# Changing a minibinder against an aminomethyltransferase folate-binding domain

The target was an aminomethyltransferase folate-binding domain-containing protein from Candidatus Poseidoniales.

Target sequence: MAFDDANILIFTGKDCARFLDGLSSNMIDFQSNSVIDTLVLSNRAKIIAQLHLFMLNDMLISITICEDLAELKNFLNSKILSQDVIINDVSELNHVDIVYDETINDEPVATLSETTIVTINNSYSFEMYSSKLTRKLLDGNTESFTNWRVNNLIPWHGYEVSSNRNPYQCGLNYQVHENKGCFTGQEILTRMRTREKGMYKLISQNNDLIDMSKASTKGSEKSLLLQKI

Starting binder: MTKEDEEKKEEQLKRLEEIRDSIDPTDLVMQMLVKMLMDFIEDNGYIPDDIFEEFMKLFKEGEPKKILKLINKYKK

The predicted pose of the binder on its target:
């Protein structure tokens, strides 16, 4: 399925990994994981962006999902003080597709022909290739992707994941490292976790058994809901 | 920035546009590197001639890791 909402950012400079580690919610350690899923949060722990980080030819690349790219860029640039970090937006150079409901590559980052394949949470992949190439013929569509997400408990941008929520309210707990150094919004998340207050879980349930007005994602037979714990 | 500095910036950008157009459009890494250098010049002005000519040589040779290393070494 085509994913035109993705933005591609390149982070360069000797401090770029450390910068992202001190700013975002997950541990930035490419020795342990070749793809790192992390979140840029506001001071109030609201989601500004999802970053899917990987290395390609010694460049730190982010497949970036956000509601407002200009807001994200302004936020990131405001946090660059004396660090050696440069951010480039190369979104216009790329097509990004989502591949779901298929065999997962053994390597989370792979290059096949002219396509970079980035596997997310051992569940689905982004395929990134030059925008000068003709867009691939894709079998998937919004409806099939929605039904697949509902069956696999996948939170998504514009549905469960929004700027009105923090990670513990939309099923992105796994993108928050509980034992790393400081990051923006950490204090609020730590209080929520230790007091078990204001937390939500993502559930999938048959449409016949739920109030559809409360569904965060509406599938053809089942839907996703965010249920307060 | 002087009028001469602005003219030199524009000349360097124009030469990089020619490189961009000559690079295999499917070589995503090289296209990203050209854009990174163009963005740097747009934001910071022209770069010294000897360094710029080294970039041009590396782009023509198709040396992406050397290009990235030079970018990281030179930037302000």

Every structure and outcome here was predicted by computation, and none was measured experimentally.

## V to K at position 29

In the starting design, the first lead, V29 of helix 2 packed against target L56, N57 and M59. With lysine there, predicted affinity fell sharply. K29 touched only N57, suggesting that a charged side chain suited this largely nonpolar patch poorly. The change was dropped.

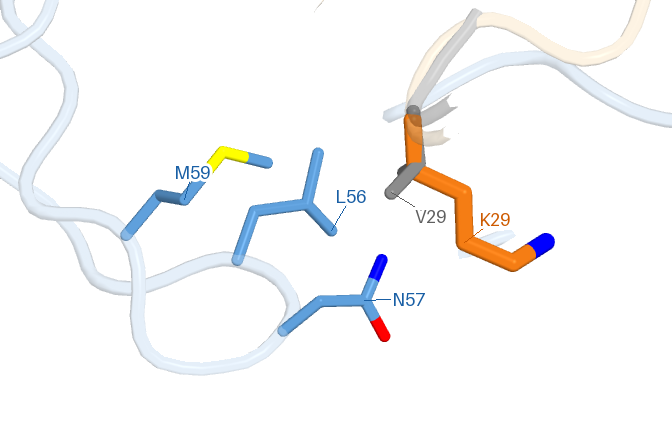
V to K at position 29 near target L56, N57 and M59, with the old side chain gray, the new one orange and target residues blue. The close-ups each come from a single predicted structure, whose polar contacts are dashed; the description keeps to bonds found in a majority of the models.

## M to G at position 36, N to S at 72, K to W at 75

Binder M36 lay against target I10, T12 and N88, N72 grazed T12 and G13, and K75 touched I86 and formed a salt bridge with D84. Built into the current lead, these changes loosened predicted binding and were discarded. G36 and S72 made only glancing contacts, while W75 kept I86 without the salt bridge. Lost packing and lost charge pairing could both have contributed.

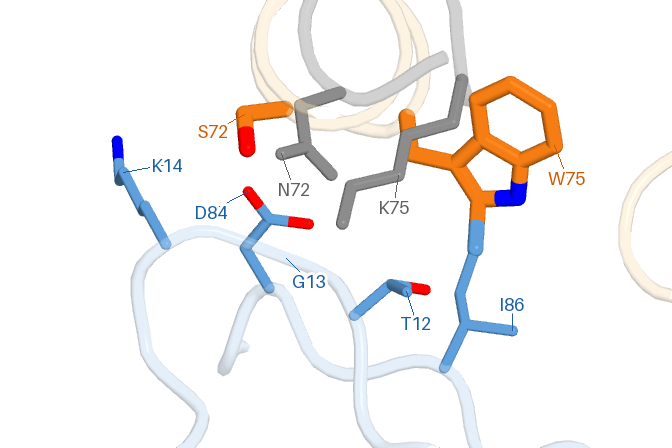
The changes at 72 and 75 near target T12, G13, K14, D84 and I86.

## T to L at position 26

Binder loop residue T26 hydrogen-bonded to target E114 and rested against it and L133. Leucine was expected to lower affinity, so threonine stayed. L26 kept both neighbors but could not form the hydrogen bond, and its bulk may have fitted poorly.

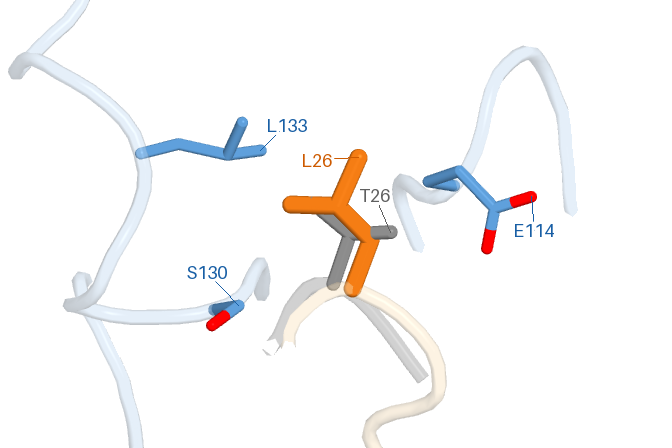
T to L at position 26 near target E114, S130 and L133.

## T to G at position 26

This mutant removed the threonine side chain that met target E114 and L133. The modelled interface became much more stable, and the mutant became the current lead. G26 hardly touched the target, but binder Q31 gained a hydrogen bond to target S130 and contact with K132. Since leucine had hurt, less bulk or a freer backbone probably let the loop settle better, even though binder D24 now approached the like-charged target E114.

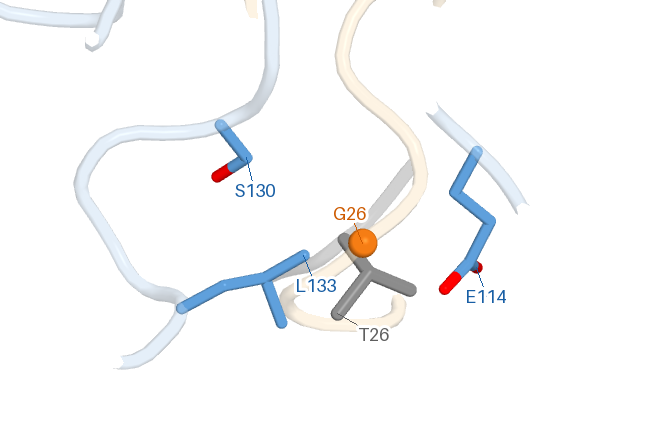
T to G at position 26 near target E114, S130 and L133.

## L to Y at position 68

Binder L68, in helix 4, sat against target D58 and M59. Against the current lead, tyrosine was a predicted wash and was not kept. Y68 added contact with target T12 and a hydrogen bond to the F11 backbone, so the contacts did not explain the lack of gain.

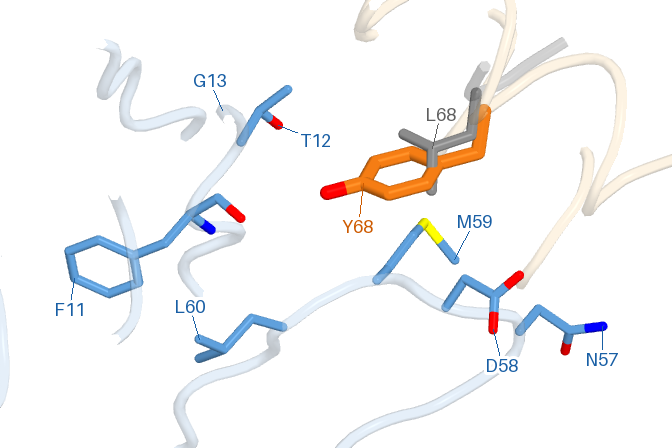
L to Y at position 68 near target F11, T12, D58 and M59.

## K to I at position 65

Binder K65, also in helix 4, leaned on target D58. With isoleucine, computed affinity dropped steeply, and lysine was retained. I65 touched D58 and M59, but the binder shifted and its P25 lost a backbone hydrogen bond to target S130. A flexible, positive side chain may have suited the acidic D58 better.

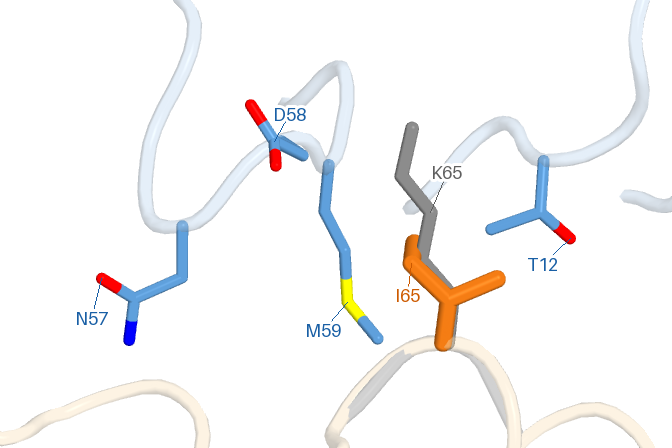
K to I at position 65 near target D58 and M59, with the old binder laid onto the new pose.

## K to E at position 35, P to V at 64, K to Y at 65

Binder K35 packed against target V90, E92 and L93, P64 brushed N57, and K65 met D58. Introduced into the current lead, the changes greatly weakened predicted binding and were dropped. In a shifted pose, E35 paired with target K132, V64 touched M59 and Y65 hydrogen-bonded to D84. These contacts apparently could not make up for the original fit.

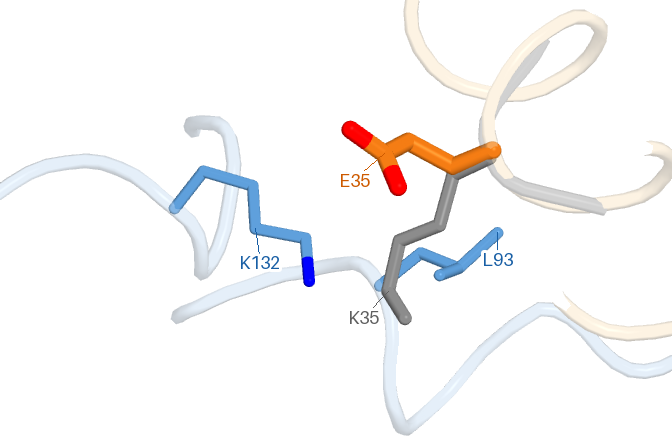
K to E at position 35 near target L93 and K132, with the old binder laid onto the new pose.

## M to R at position 32, L to N at 33, L to M at 68

Binder M32 covered target I10 and V90, L33 touched M59, and L68 met D58 and M59. This mutant was expected to lower affinity greatly and was set aside. No reliable placement emerged. Polar groups on a nonpolar surface were a plausible cause, though no change was isolated.

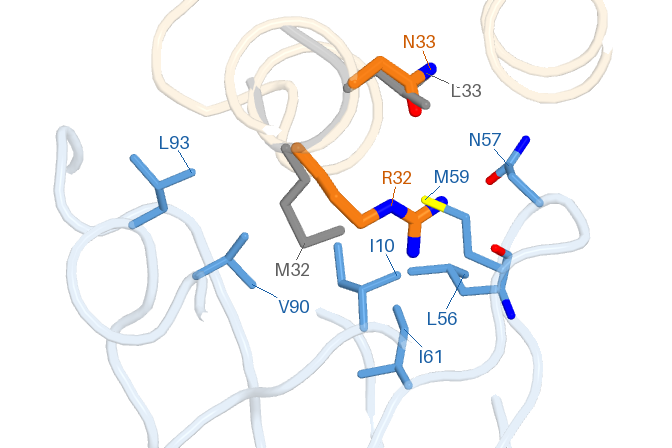
The changes at 32 and 33 near target I10, M59 and V90, with the mutant laid onto the earlier pose.

## D to L at position 24, D to S at 39, L to I at 68

Binder D24 lay near target E114, D39 hydrogen-bonded to N88, and L68 contacted D58 and M59. After these changes the modelled interface was far less stable, and none was kept. L24 made no lasting contact, S39 only skimmed N88, and I68 retained just M59. Any relief of charge repulsion was seemingly outweighed.

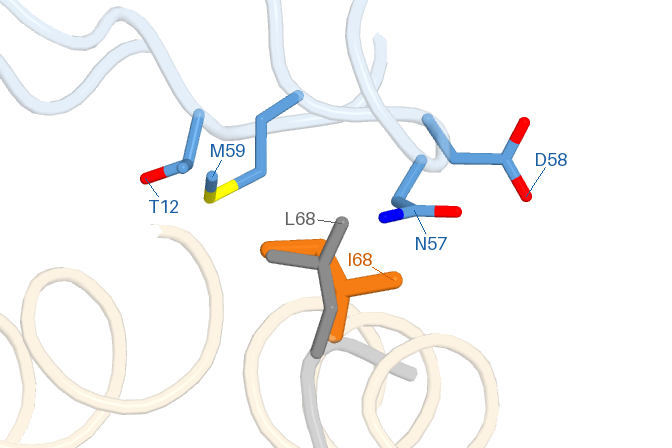
L to I at position 68 near target T12, N57, D58 and M59.

## L to F at position 28, Q to D at 31, M to F at 36

In helix 2, binder L28 nestled among target L93, N94, M128, Y129 and S130. Binder Q31 engaged S130 and K132, while M36 met I10, T12 and N88. The predicted outcome was a heavy loss, leaving the current lead in place. The mutant had no dependable pose, so crowding by the rings was only a guess.

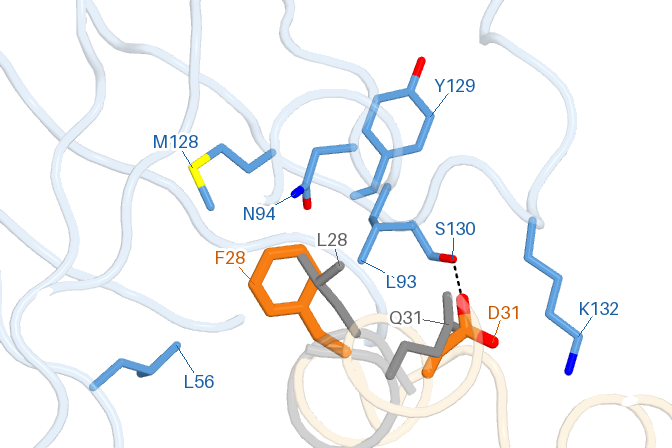
The changes at 28 and 31 near target L93, M128, S130 and K132.

## L to Q at position 28, Q to K at 31, K to R at 75

Binder L28 occupied the pocket by target M128, Q31 bonded to S130, and K75 paired with D84. With these replaced, predicted affinity fell a long way, and the mutant was dropped. The binder moved: Q28 hydrogen-bonded to target T116 and the M128 backbone, K31 paired with E114, and R75 left D84. Polar bonds probably substituted poorly for leucine's packing, though the changes were not separated.

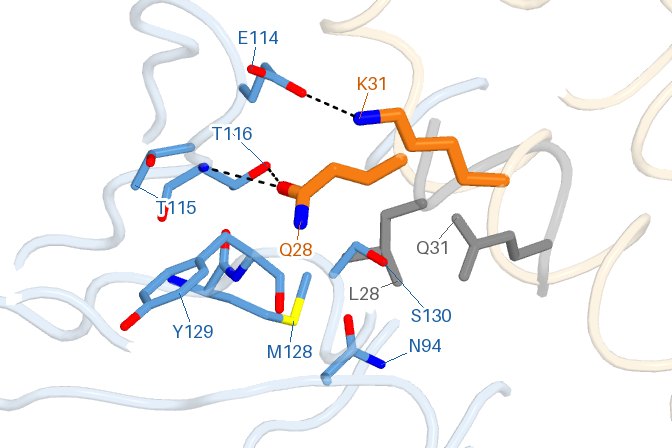
The changes at 28 and 31 near target E114, T116, M128 and S130.

## L to Y at position 28, Q to R at 31, K to R at 75

The same binder residues, facing target M128, S130 and D84 respectively, were changed again. In the current lead, this set markedly loosened modelled binding and was not adopted. Y28 reached target L56 and T116 but gave up L93, N94 and Y129. R31 bonded to S130 and the L93 backbone, while R75 traded the salt bridge for a hydrogen bond to T12. The altered pocket fit or the missing salt bridge may have been responsible.

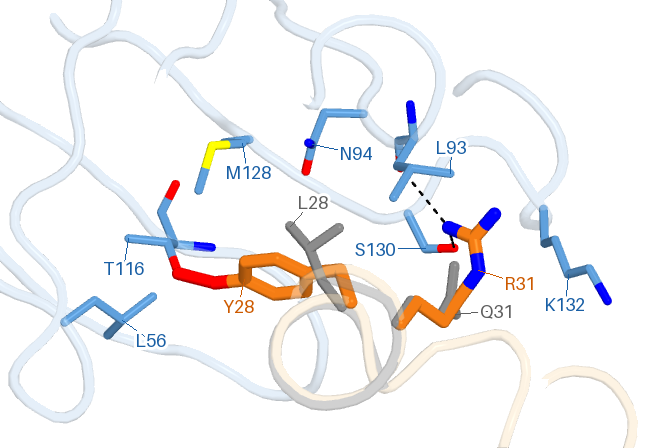
The changes at 28 and 31 near target L56, L93, T116, M128 and S130.

## L to E at position 28

Here only binder L28, between target L93 and M128, was replaced. Glutamate was expected to reduce affinity severely, so leucine remained. E28 kept most neighbors but lost L93, and binder Q31 and D39 lost their hydrogen bonds. The pocket likely needed a nonpolar occupant of about leucine's shape, consistent with the other mutants here.

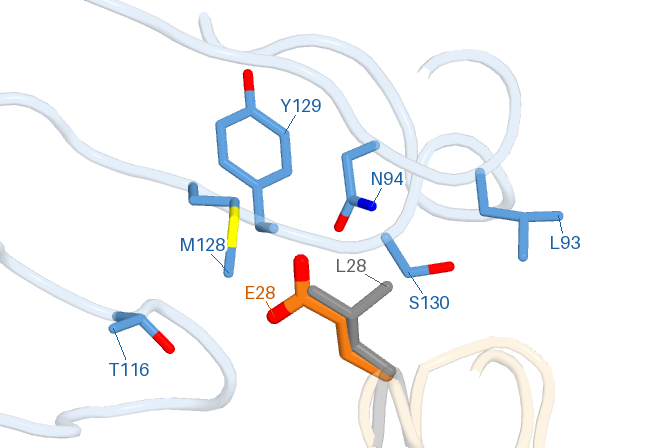
L to E at position 28 near target L93, N94, M128 and Y129.

## P to L at position 25

Binder P25 hydrogen-bonded through its backbone to target S130. With leucine, the interface was predicted to be less stable, and proline stayed. L25 kept the bond and added contact with target K132, so contacts offered no explanation. Proline's rigidity may have helped shape the loop.

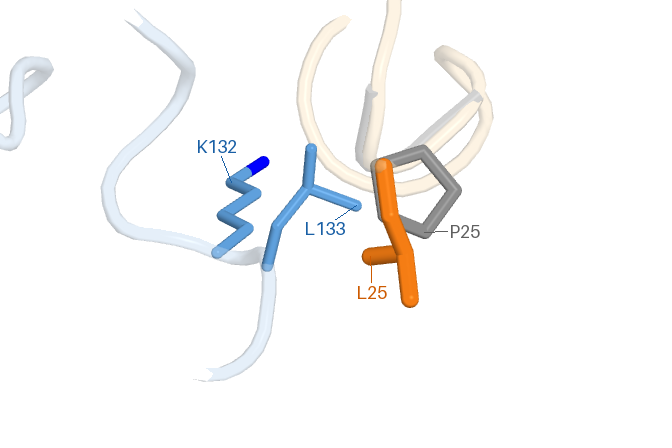
P to L at position 25 near target K132 and L133.

## M to R at position 36, P to K at 64, K to G at 75

Binder M36 rested on target I10, T12 and N88, P64 grazed N57, and K75 met D84 and I86. Relative to the current lead, the computed result was a large loss, and the mutant was discarded. It could not be placed with confidence. A charge beside target I10, a disturbed helix 4 or the lost salt bridge might each have mattered.

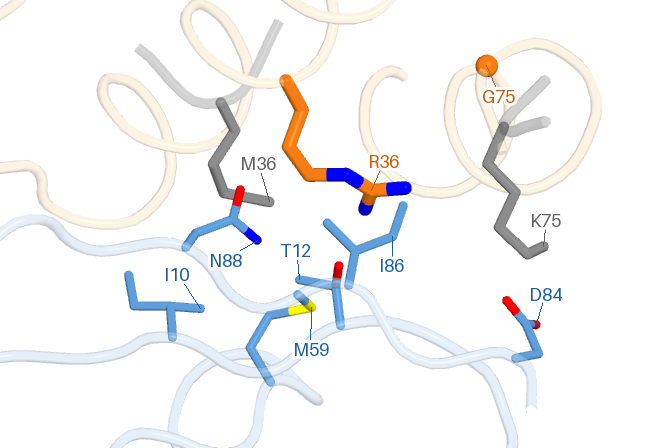
The changes at 36 and 75 near target I10, T12, D84 and I86.

## P to Q at position 25, D to Y at 27, L to W at 28

Binder P25 bonded to target S130, D27 skimmed E114, and L28 filled its pocket. With these changes, predicted affinity fell steeply, and none was carried forward. Q25 kept the backbone bond, Y27 found no steady partner, and W28 reached toward target L56, M59 and I61. Binder V29 and L33 lost contacts with that patch, so the large ring may have displaced them.

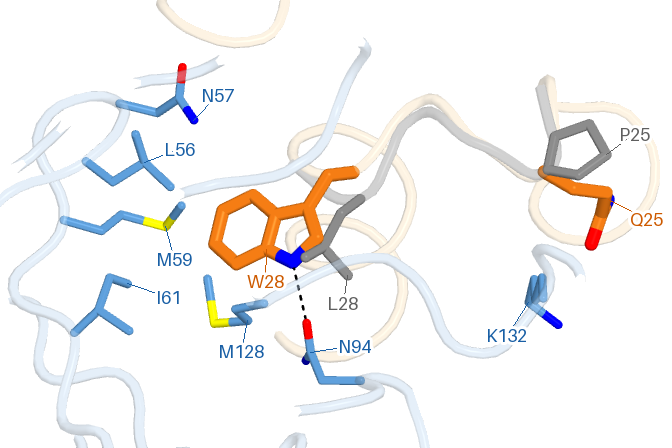
The changes at 25 and 28 near target L56, M59, I61 and K132.

## Q to R at position 31, M to I at 36, L to Y at 68

Binder Q31 engaged target S130 and K132, M36 touched I10, T12 and N88, and L68 lay on D58 and M59. Built into the current lead, these changes tightened predicted binding and were kept. R31 held S130 and added a hydrogen bond to the target's L93 backbone, despite lying near the positive K132. I36 packed against I10 and N88, while Y68 covered T12 and bonded to the backbones of F11 and L60. Tyrosine alone had been neutral, so the gain probably needed at least one of the other changes, but none could be credited individually.

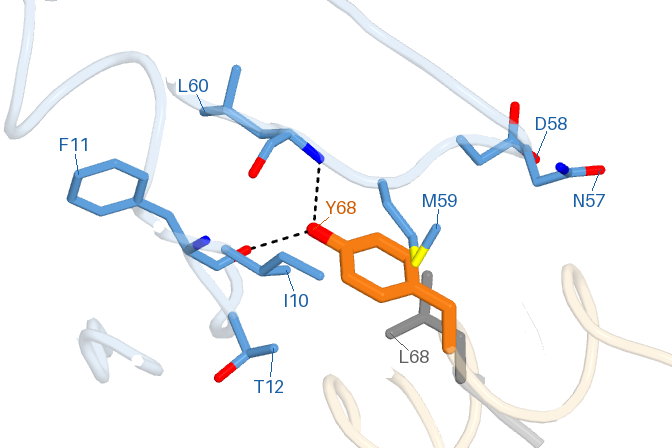
L to Y at position 68 near target F11, T12, D58, M59 and L60.

## The resulting design

The best design carried G26, R31, I36 and Y68. It had a confidently modelled interface and was predicted to bind far better than the start.

Final binder: MTKEDEEKKEEQLKRLEEIRDSIDPGDLVMRMLVKILMDFIEDNGYIPDDIFEEFMKLFKEGEPKKIYKLINKYKK

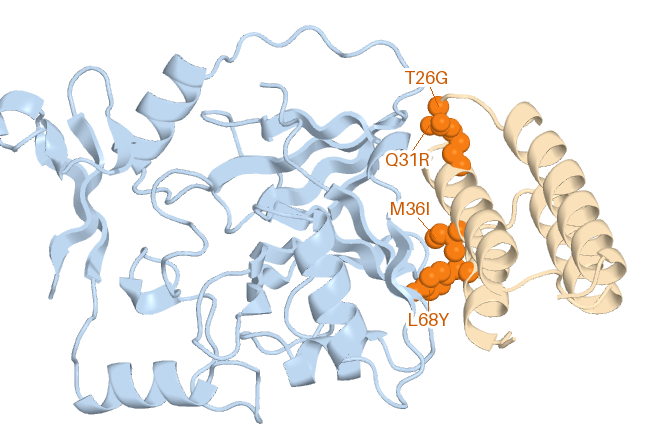
The final complex, with the target pale blue, the binder pale orange and side chains differing from the start as orange spheres.

## What the target wanted from a binder

The predictions favored a nonpolar face on binder helix 2: L28 in the pocket by target L93 and M128, V29 and L33 against M59, and M32 and I36 over I10. Support was most direct at 28 and 29, where introducing a charge was enough for a large predicted loss. Every mutant with an aromatic or polar residue at 28 also fared badly, although most carried other changes.

In the preceding loop, the predictions preferred proline at 25 and glycine at 26. Around the nonpolar face, they favored lysine at 65 beside target D58. They were also consistent with keeping K35 and the salt bridge from K75 to target D84, though these were changed only in combinations. R31 and Y68, both bonding to the target's backbone, were favored as a set with I36.

The predictions argued against charge in the nonpolar patches, bulk at 26 and changes that shifted the binder, however attractive their new contacts looked.